# Editing a nanobody against RutC family protein yjgH

The target is RutC family protein yjgH from Chryseobacterium.

Target sequence: MENNKQPQLINPAELFNPAPYGFSHSISVESPSRMCFISGQSGGVGENHVLADDFKTQVQNALKNLQIVLQSHSMTFENIVKITLLIVDHNQEKLEIWTEEARKVWKSTLLPTSTLIPVSQLALPGMLFEIDAIALE

Starting nanobody, numbered sequentially along the chain: QVQLQESGGGLVQAGGSLRLSCAGSGRTSSIELVAWFRQAPGKEREFVSSINFEFDLTVYRDSVKGRFTIARDNAANAVYLQMNSLKPEDTAVYYCAAKLRGELRSYWGQGTQVTVSS

A model of the two together, with the target as the first chain:
């Protein structure tokens, strides 16, 4: 018997359509072969954690950092089933920036589940954005 | 479905070089990421290097950085691993693995033996 463990993405019809916002209501995976728990990634670049001043550039750099971590485990963004977003002083403009940047890296219909949390500050001065993730295969 | 076949392994003295190749057949146009892993007897399979074609990004295990180079050869529909300054601790079976766009699973080759003598 072939054990085809495809993820099940379910957006119940009783709930609003989350796909235009870049996420899914739920994903279940039976018997994943690997689970990867990824620490929150900031927009800090390189060994010295150099932060850009603006939110959009920090988002782009955080996604690049997330990509580096994924590749260290031979995974892609499509392996991510859950993200948590931490955004300093969140507002509608920042949500739109996030959605546009997320669209560039999640290009298939397998969109992650997501929680966005507005915060007053993050771990280091100048951090505006943080993303953690859980990836499976 | 994609099939992967490694080649280029063998016996080499410490300080020498080898080039491994990972050739693909089947749905190779859908491959987003190719990685090299290695496994020594009695040890867990460990990551060596990867290349992501979507982001043009290469990543290396610390112990091989500066000695190994991963690159794509589009003409041969292959990815290679250039291994320079080989050490006895690099001795292992080397496997390539691929991730296809839209799929969770990895596809694996059969492996090729690399033996580095002191």
């Amino acid at each position: 018997m072939e054990n085809n463990k495809q993820p099940q993405l379910i957006n119940p019809a009783e709930l609003f359509n989350p796909a235009p916002y870049g996420f899914s209501h739920s994903i279940s995976v039976e018997s994943p072969s690997r689970m990867c728990f990824i620490s929150g990634q900031s927009g800090g670049v390189g060994e010295n954690h150099v932060l850009a001043d603006d939110f959009k550039t920090q988002v782009q750099n955080a996604l690049k950092n997330l990509q580096i971590v994924l590749q260290s485990h031979s995974m892609t963004f499509e392996n991510i089933v859950k993200i948590t977003l931490l955004i300093v002083d969140h507002n509608q403009e920042k949500l739109e920036i996030w959605t546009e940047e997320a669209r560039k890296v999640w290009k298939s219909t397998l969109l992650p589940t997501s929680t966005l949390i507005p915060v007053s500050q993050l771990a280091l001065p100048g951090m505006l954005f943080e993303i953690d993730a859980i990836a499976l295969e | 479905q994609v099939q992967l076949q490694e080649s280029g392994g063998g016996l080499v003295q410490a300080g020498g070089s080898l080039r491994l190749s990972c050739a693909g057949s089947g749905r190779t146009s859908s491959i987003e990421l190719v990685a090299w892993f290695r496994q020594a007897p009695g040890k867990e399979r460990e990551f060596v290097s990867s290349i992501n074609f979507e982001f043009d990004l290469t990543v290396y295990r610390d112990s091989v950085k500066g000695r190994f180079t991963i690159a794509r050869d589009n003409a041969a529909n292959a990815v290679y691993l250039q291994m320079n300054s080989l050490k006895p601790e690099d001795t292992a079976v080397y496997y390539c693995a691929a991730k296809l766009r839209g799929e969770l699973r990895s596809y694996w080759g059969q492996g090729t033996q690399v033996t580095v003598s002191s």

All structures and binding effects here come from computation rather than measurement.

## Trial 1

Q: Is changing the binder's Leu104 to Arg likely to gain or lose affinity?

A: It is likely to gain affinity. In CDR3, leucine rests against the target's Pro7, Asn79, Leu136 and Glu137. Arginine trades the last two for Leu110, keeps a backbone hydrogen bond to Asn79 and adds a bond to the backbone of Glu78. Its long, polar side chain may suit this acidic neighborhood. The Arg104 design becomes the baseline, the best so far.

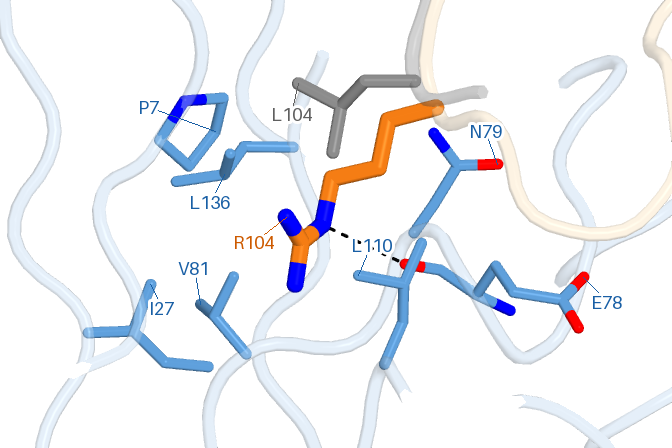
Leu104 to Arg near the target's Pro7, Glu78, Asn79 and Leu110, with the old side chain gray, the new one orange and target residues blue. Only one of the repeated predictions is pictured each time, with dashes for its possible hydrogen bonds; the text counts only contacts that most of the models share.

## Trial 2

Q: Suppose Phe55 were changed to Trp. Would the nanobody become a poorer binder?

A: No, it is predicted to be a better one. This CDR2 phenylalanine lies against the target's Gln67, Phe77 and Val105. Tryptophan keeps all three, reaches Leu63 and Lys64, and hydrogen-bonds to Gln67. The larger ring probably covers this partly hydrophobic patch more fully. Trp55 joins the baseline.

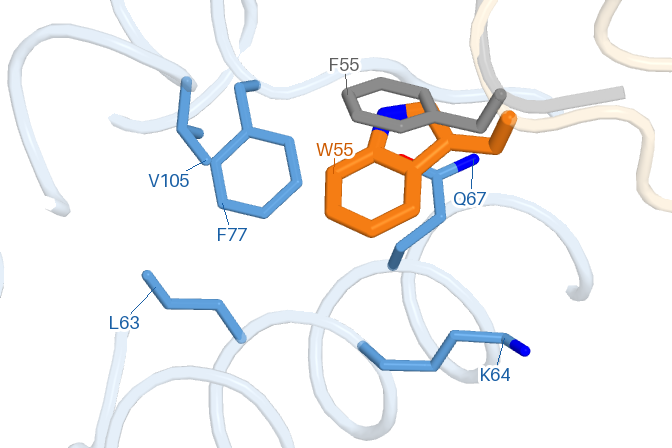
Phe55 to Trp, with the target's Leu63, Lys64, Gln67, Phe77 and Val105.

## Trial 3

Q: Is binding diminished by Glu54 to Gly together with Arg104 to Gly?

A: Yes, predicted binding is greatly diminished. In CDR2, Gly54 loses the salt bridge to the target's Lys107. Gly104 retains only the backbone bond to Asn79, giving up Pro7, Glu78 and Leu110. Glycine has no side chain to supply these contacts and may also loosen the loops. Either edit could dominate, and neither is kept.

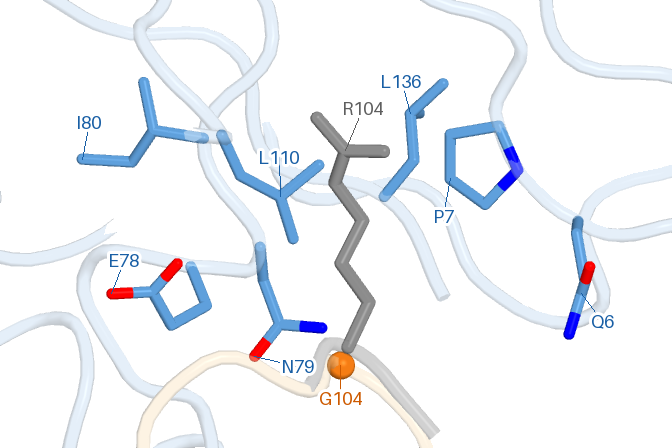
Arg104 to Gly, near the target's Pro7, Glu78, Asn79 and Leu110.

## Trial 4

Q: Would you rate Leu33 to Phe plus Tyr107 to Asn as positive, negative or null for affinity?

A: Strongly negative, most likely. In CDR1, Phe33 still meets the target's Ser74 and Thr76 but exchanges Gln71 for Met75. The binder's position 107, in CDR3, has no stable target contact either way. Meanwhile, Arg104 loses its bond to the target's Glu78 and shifts from Leu110 toward Glu137. Either edit might disturb how CDR3 sits. Both are dropped.

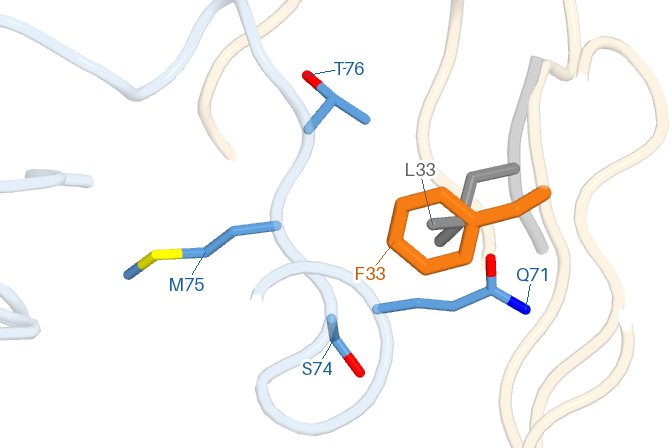
Leu33 to Phe, with the target's Gln71, Ser74, Met75 and Thr76.

## Trial 5

Q: Gain, loss or no change from Leu57 to Gln?

A: Essentially no change is predicted. Like leucine, this CDR2 glutamine lies along the target's Ile68 and Gln71, with a backbone bond to Gln71. It also touches Gln67 and hydrogen-bonds to Lys64. The binder's Trp55 gains a backbone bond to Lys64 but loses its bond to Gln67. These shifts may roughly balance, and the baseline keeps Leu57.

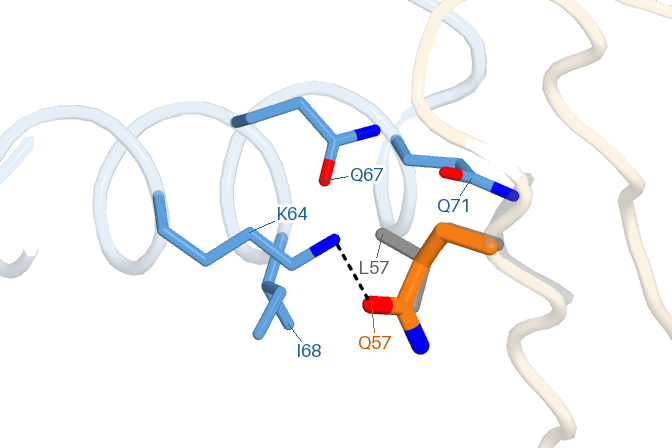
Leu57 to Gln, with the target's Lys64, Gln67, Ile68 and Gln71.

## Trial 6

Q: Could you tell me whether Ser50 to Arg makes the nanobody a weaker binder?

A: Yes, a far weaker one in the prediction. Serine, in CDR2, hydrogen-bonds closely with the target's Gln71, including its backbone. With arginine, the complex cannot be modelled reliably, so its contacts are unknown. A long, charged side chain plausibly lacks room here. The edit is discarded.

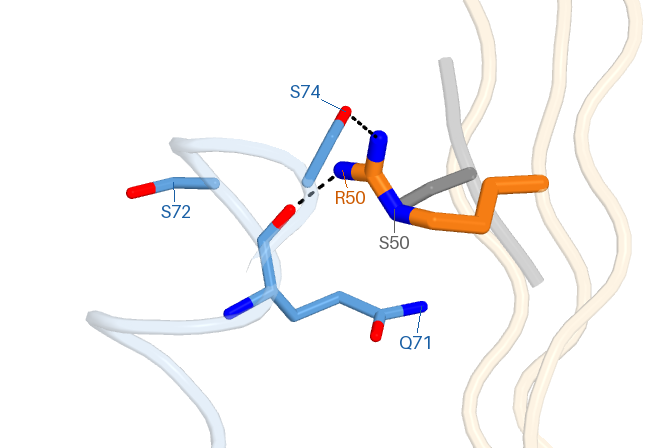
Ser50 to Arg, near the target's Gln71, Ser72 and Ser74.

## Trial 7

Q: Is Ser50 to Asn likely to gain or lose affinity?

A: It is likely to gain affinity. Asparagine still bonds to the target's Gln71 and its backbone, nestles against that residue and adds a hydrogen bond to Ser74. The compact amide seems to extend serine's reach without crowding the site. Although the binder's Phe47 and Val59 lose touch with the target's Ser72, Asn50 enters the baseline.

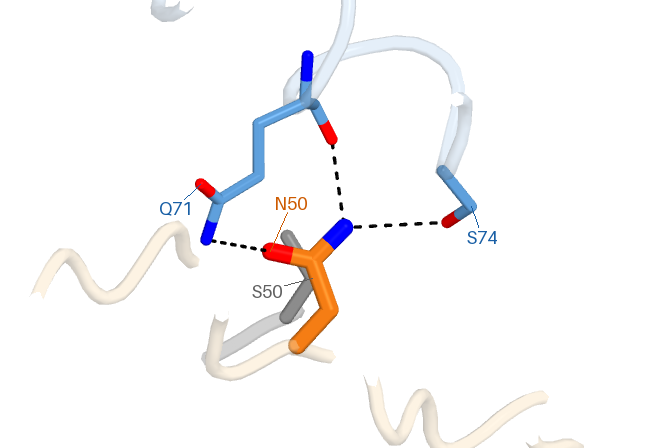
Ser50 to Asn, with the target's Gln71 and Ser74.

## Trial 8

Q: Suppose Ile51 were changed to Met and Arg104 to Leu. Would binding be poorer?

A: Yes, it is expected to be poorer. CDR2 position 51 only grazes the target's Gln71 with either residue. Leu104 touches Pro7 and Glu137 but lacks arginine's bonds to Glu78 and Asn79. Trial 1 makes leucine the likelier cause, though Met51 is not tested alone. The baseline stands.

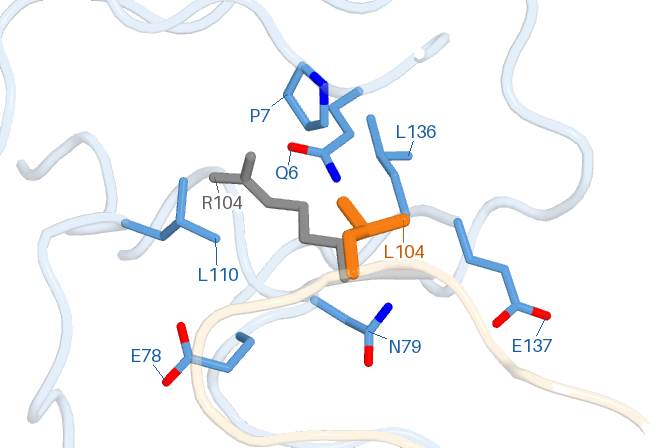
Arg104 to Leu, near the target's Pro7, Glu78, Asn79 and Glu137.

## Trial 9

Q: Is binding diminished by Thr58 to Asn?

A: No, predicted binding is about the same. Both residues merely brush the target's Gln71 from CDR2, so exchanging these small polar side chains probably matters little. The binder's Leu33 loses contact with Gln71 at no evident cost. Thr58 stays.

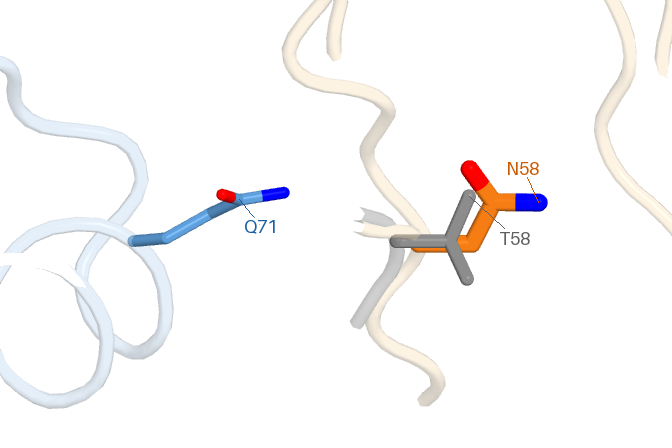
Thr58 to Asn, beside the target's Gln71.

## Trial 10

Q: Would you rate Arg104 to His as positive, negative or null for affinity?

A: Null, most likely. Histidine touches the target's Pro7 and Glu137 and keeps the backbone bond to Asn79, but loses Glu78 and Leu110. The binder's Lys99 swaps its salt bridge to Glu137 for a hydrogen bond to Asn79. Arginine's bond to Glu78 thus appears dispensable, and being polar may be what both residues offer over leucine. The baseline retains Arg104.

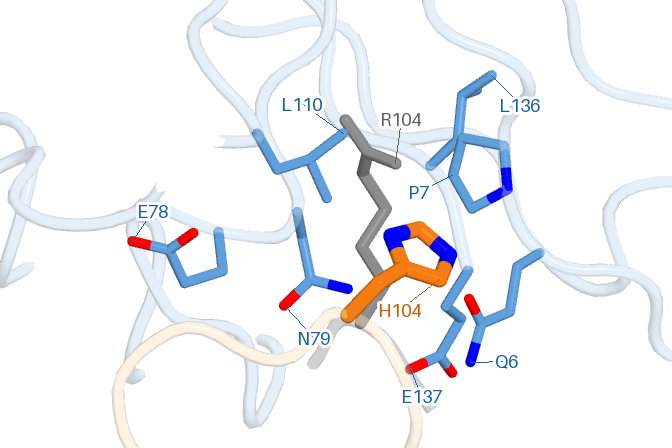
Arg104 to His, near the target's Pro7, Glu78, Asn79 and Glu137.

## Trial 11

Q: Gain, loss or no change from Leu57 to Tyr with Ser106 to Thr?

A: A predicted gain. Tyr57 preserves leucine's contacts with the target's Ile68 and Gln71, including the backbone bond. In CDR3, Thr106 hydrogen-bonds to the target's Glu137, which serine hardly reaches, while Trp55 loses its bond to Gln67. The new bond or the broader ring could be responsible, but neither edit is tested alone. Both pass into the baseline.

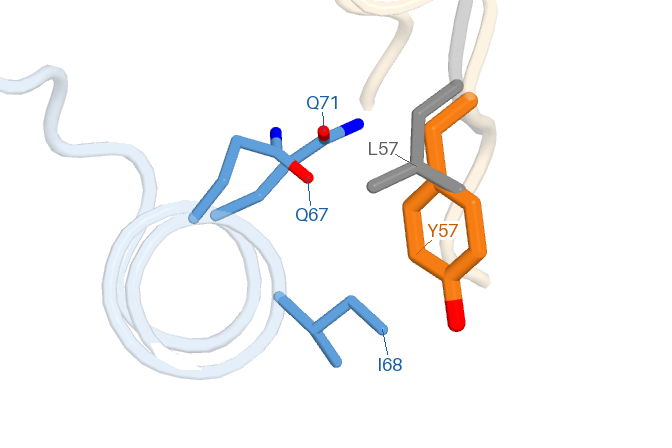
Leu57 to Tyr, with the target's Gln67, Ile68 and Gln71.

## Trial 12

Q: I wonder whether Asn52 to Leu with Trp55 to Asn makes the nanobody a weaker binder?

A: Yes, it is modelled as much weaker. In CDR2, Leu52 settles against the target's Gln67, which asparagine only skims. Asn55 scarcely meets Gln67 and abandons Lys64, Phe77 and Val105, and the binder's Tyr57 loses the target's Ile68. Removing the large ring is a plausible cause, although Leu52 may contribute. Neither edit is kept.

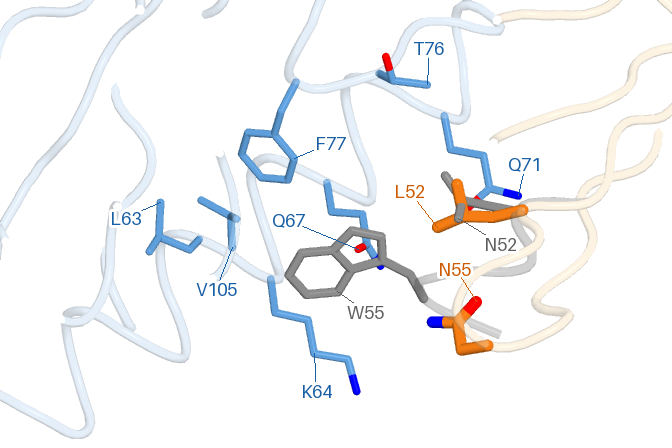
Trp55 to Asn and Asn52 to Leu, near the target's Lys64, Gln67, Phe77 and Val105.

## Trial 13

Q: Is Ile51 to Asp with Val59 to Leu likely to gain or lose affinity?

A: Likely neither; affinity probably holds. Asp51, like isoleucine, has only glancing contact with the target's Gln71. In CDR2, the longer Leu59 keeps Gln71 and also reaches Ser72. These small interface changes bring no clear benefit together, so the baseline is unchanged.

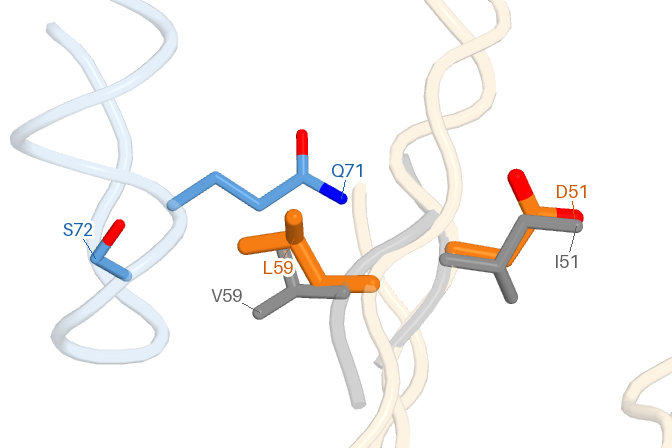
Val59 to Leu and Ile51 to Asp, with the target's Gln71 and Ser72.

## Trial 14

Q: Suppose Trp55 were changed to Glu and Tyr57 to Phe. Would binding be poorer?

A: Yes, far poorer by prediction. Glu55 forms a salt bridge with the target's Lys64 but gives up Gln67, Phe77 and Val105. Phe57 keeps Ile68 and the backbone bond to Gln71, though it no longer lies against that residue. As in trial 12, losing the ring at 55 probably matters, but the second edit leaves room for doubt. Both are set aside.

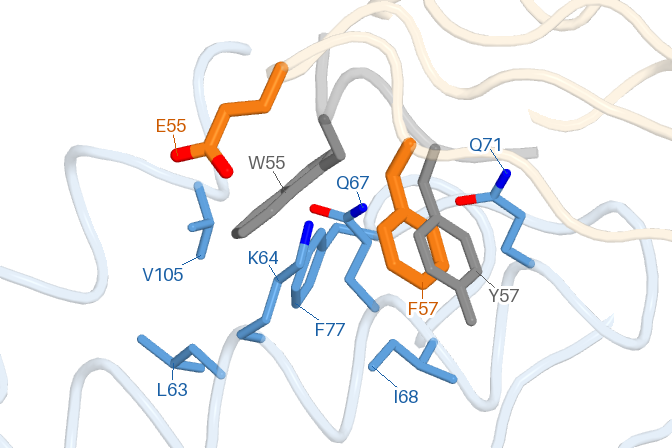
Tyr57 to Phe and Trp55 to Glu, near the target's Lys64, Ile68, Gln71 and Phe77.

## Trial 15

Q: Is binding diminished by Asn52 to Asp?

A: Yes, it is expected to be diminished. Both residues only lightly touch the target's Gln67, Gln71 and Thr76, so direct contacts do not explain this. Elsewhere, the binder's Glu32 loses the target's Thr76, and its Lys99 loses Met75, hinting at a shift in fit. Asn52 stays.

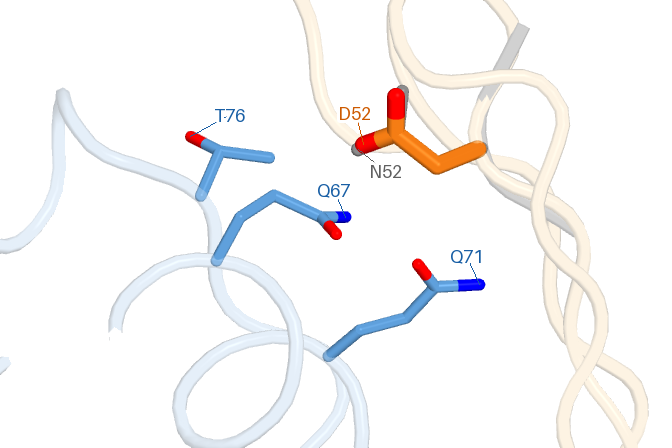
Asn52 to Asp, with the target's Gln67, Gln71 and Thr76.

## Trial 16

Q: Would you rate Asn50 to His plus Glu103 to Gln as positive, negative or null for affinity?

A: Strongly negative, most likely. In the baseline, Asn50 bonds to the target's Gln71 and Ser74, while Glu103 in CDR3 sits at the fringe of Glu78 and Leu110. The variant yields no dependable bound structure. Crowding by histidine would agree with trial 6, but Gln103 cannot be ruled out. Neither is adopted.

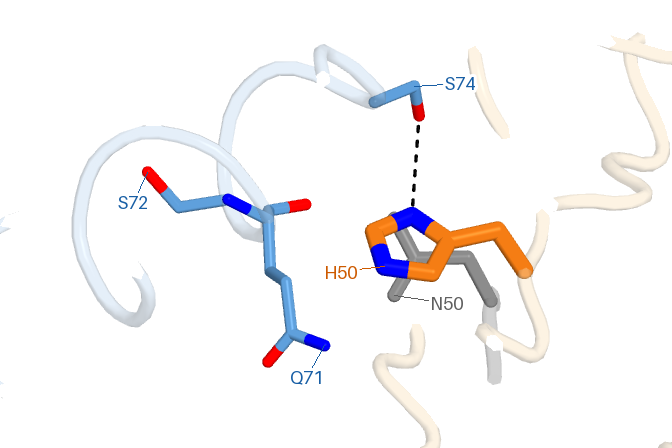
Asn50 to His, near the target's Gln71, Ser72 and Ser74.

## The best design

The best design is the baseline from trial 11, carrying Asn50, Trp55, Tyr57, Arg104 and Thr106. It is predicted to bind far better than the start, and its interface is modelled with confidence.

Final sequence: QVQLQESGGGLVQAGGSLRLSCAGSGRTSSIELVAWFRQAPGKEREFVSNINFEWDYTVYRDSVKGRFTIARDNAANAVYLQMNSLKPEDTAVYYCAAKLRGERRTYWGQGTQVTVSS

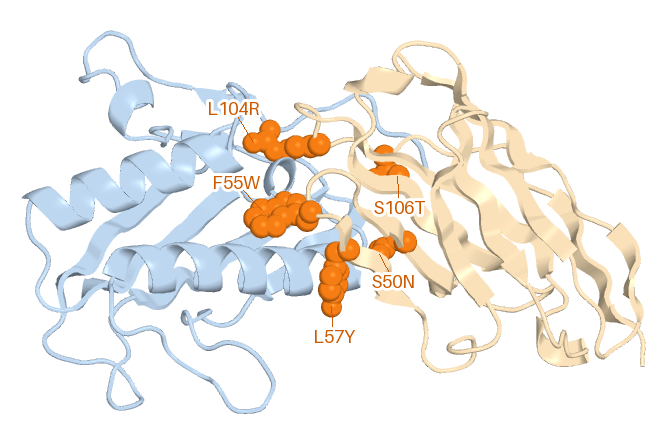
The final complex, with the target pale blue, the binder pale orange and side chains that differ from the start as orange spheres.

## What this target wants

In CDR2, the predictions favor a compact hydrogen-bonding residue at 50, preferably asparagine, facing the target's Gln71 and Ser74. They favor a large aromatic at 55, preferably tryptophan, over the target's Lys64, Gln67, Phe77 and Val105. Position 57 is more tolerant, with leucine, glutamine and tyrosine all lying along the target's Ile68 and Gln71.

In CDR3, they favor arginine or histidine at 104, near the target's Pro7 and Asn79. Thr106 bonds to the target's Glu137, though its benefit is seen only alongside Tyr57. The best design also preserves salt bridges from the binder's Glu54 and Lys99 to the target's Lys107 and Glu137, respectively.

The predictions argue against arginine at binder position 50, aspartate at 52 and leucine at 104. On evidence from paired edits only, they also discourage histidine at 50, asparagine or glutamate at 55, glycine at 54 and 104, and Phe33 combined with Asn107.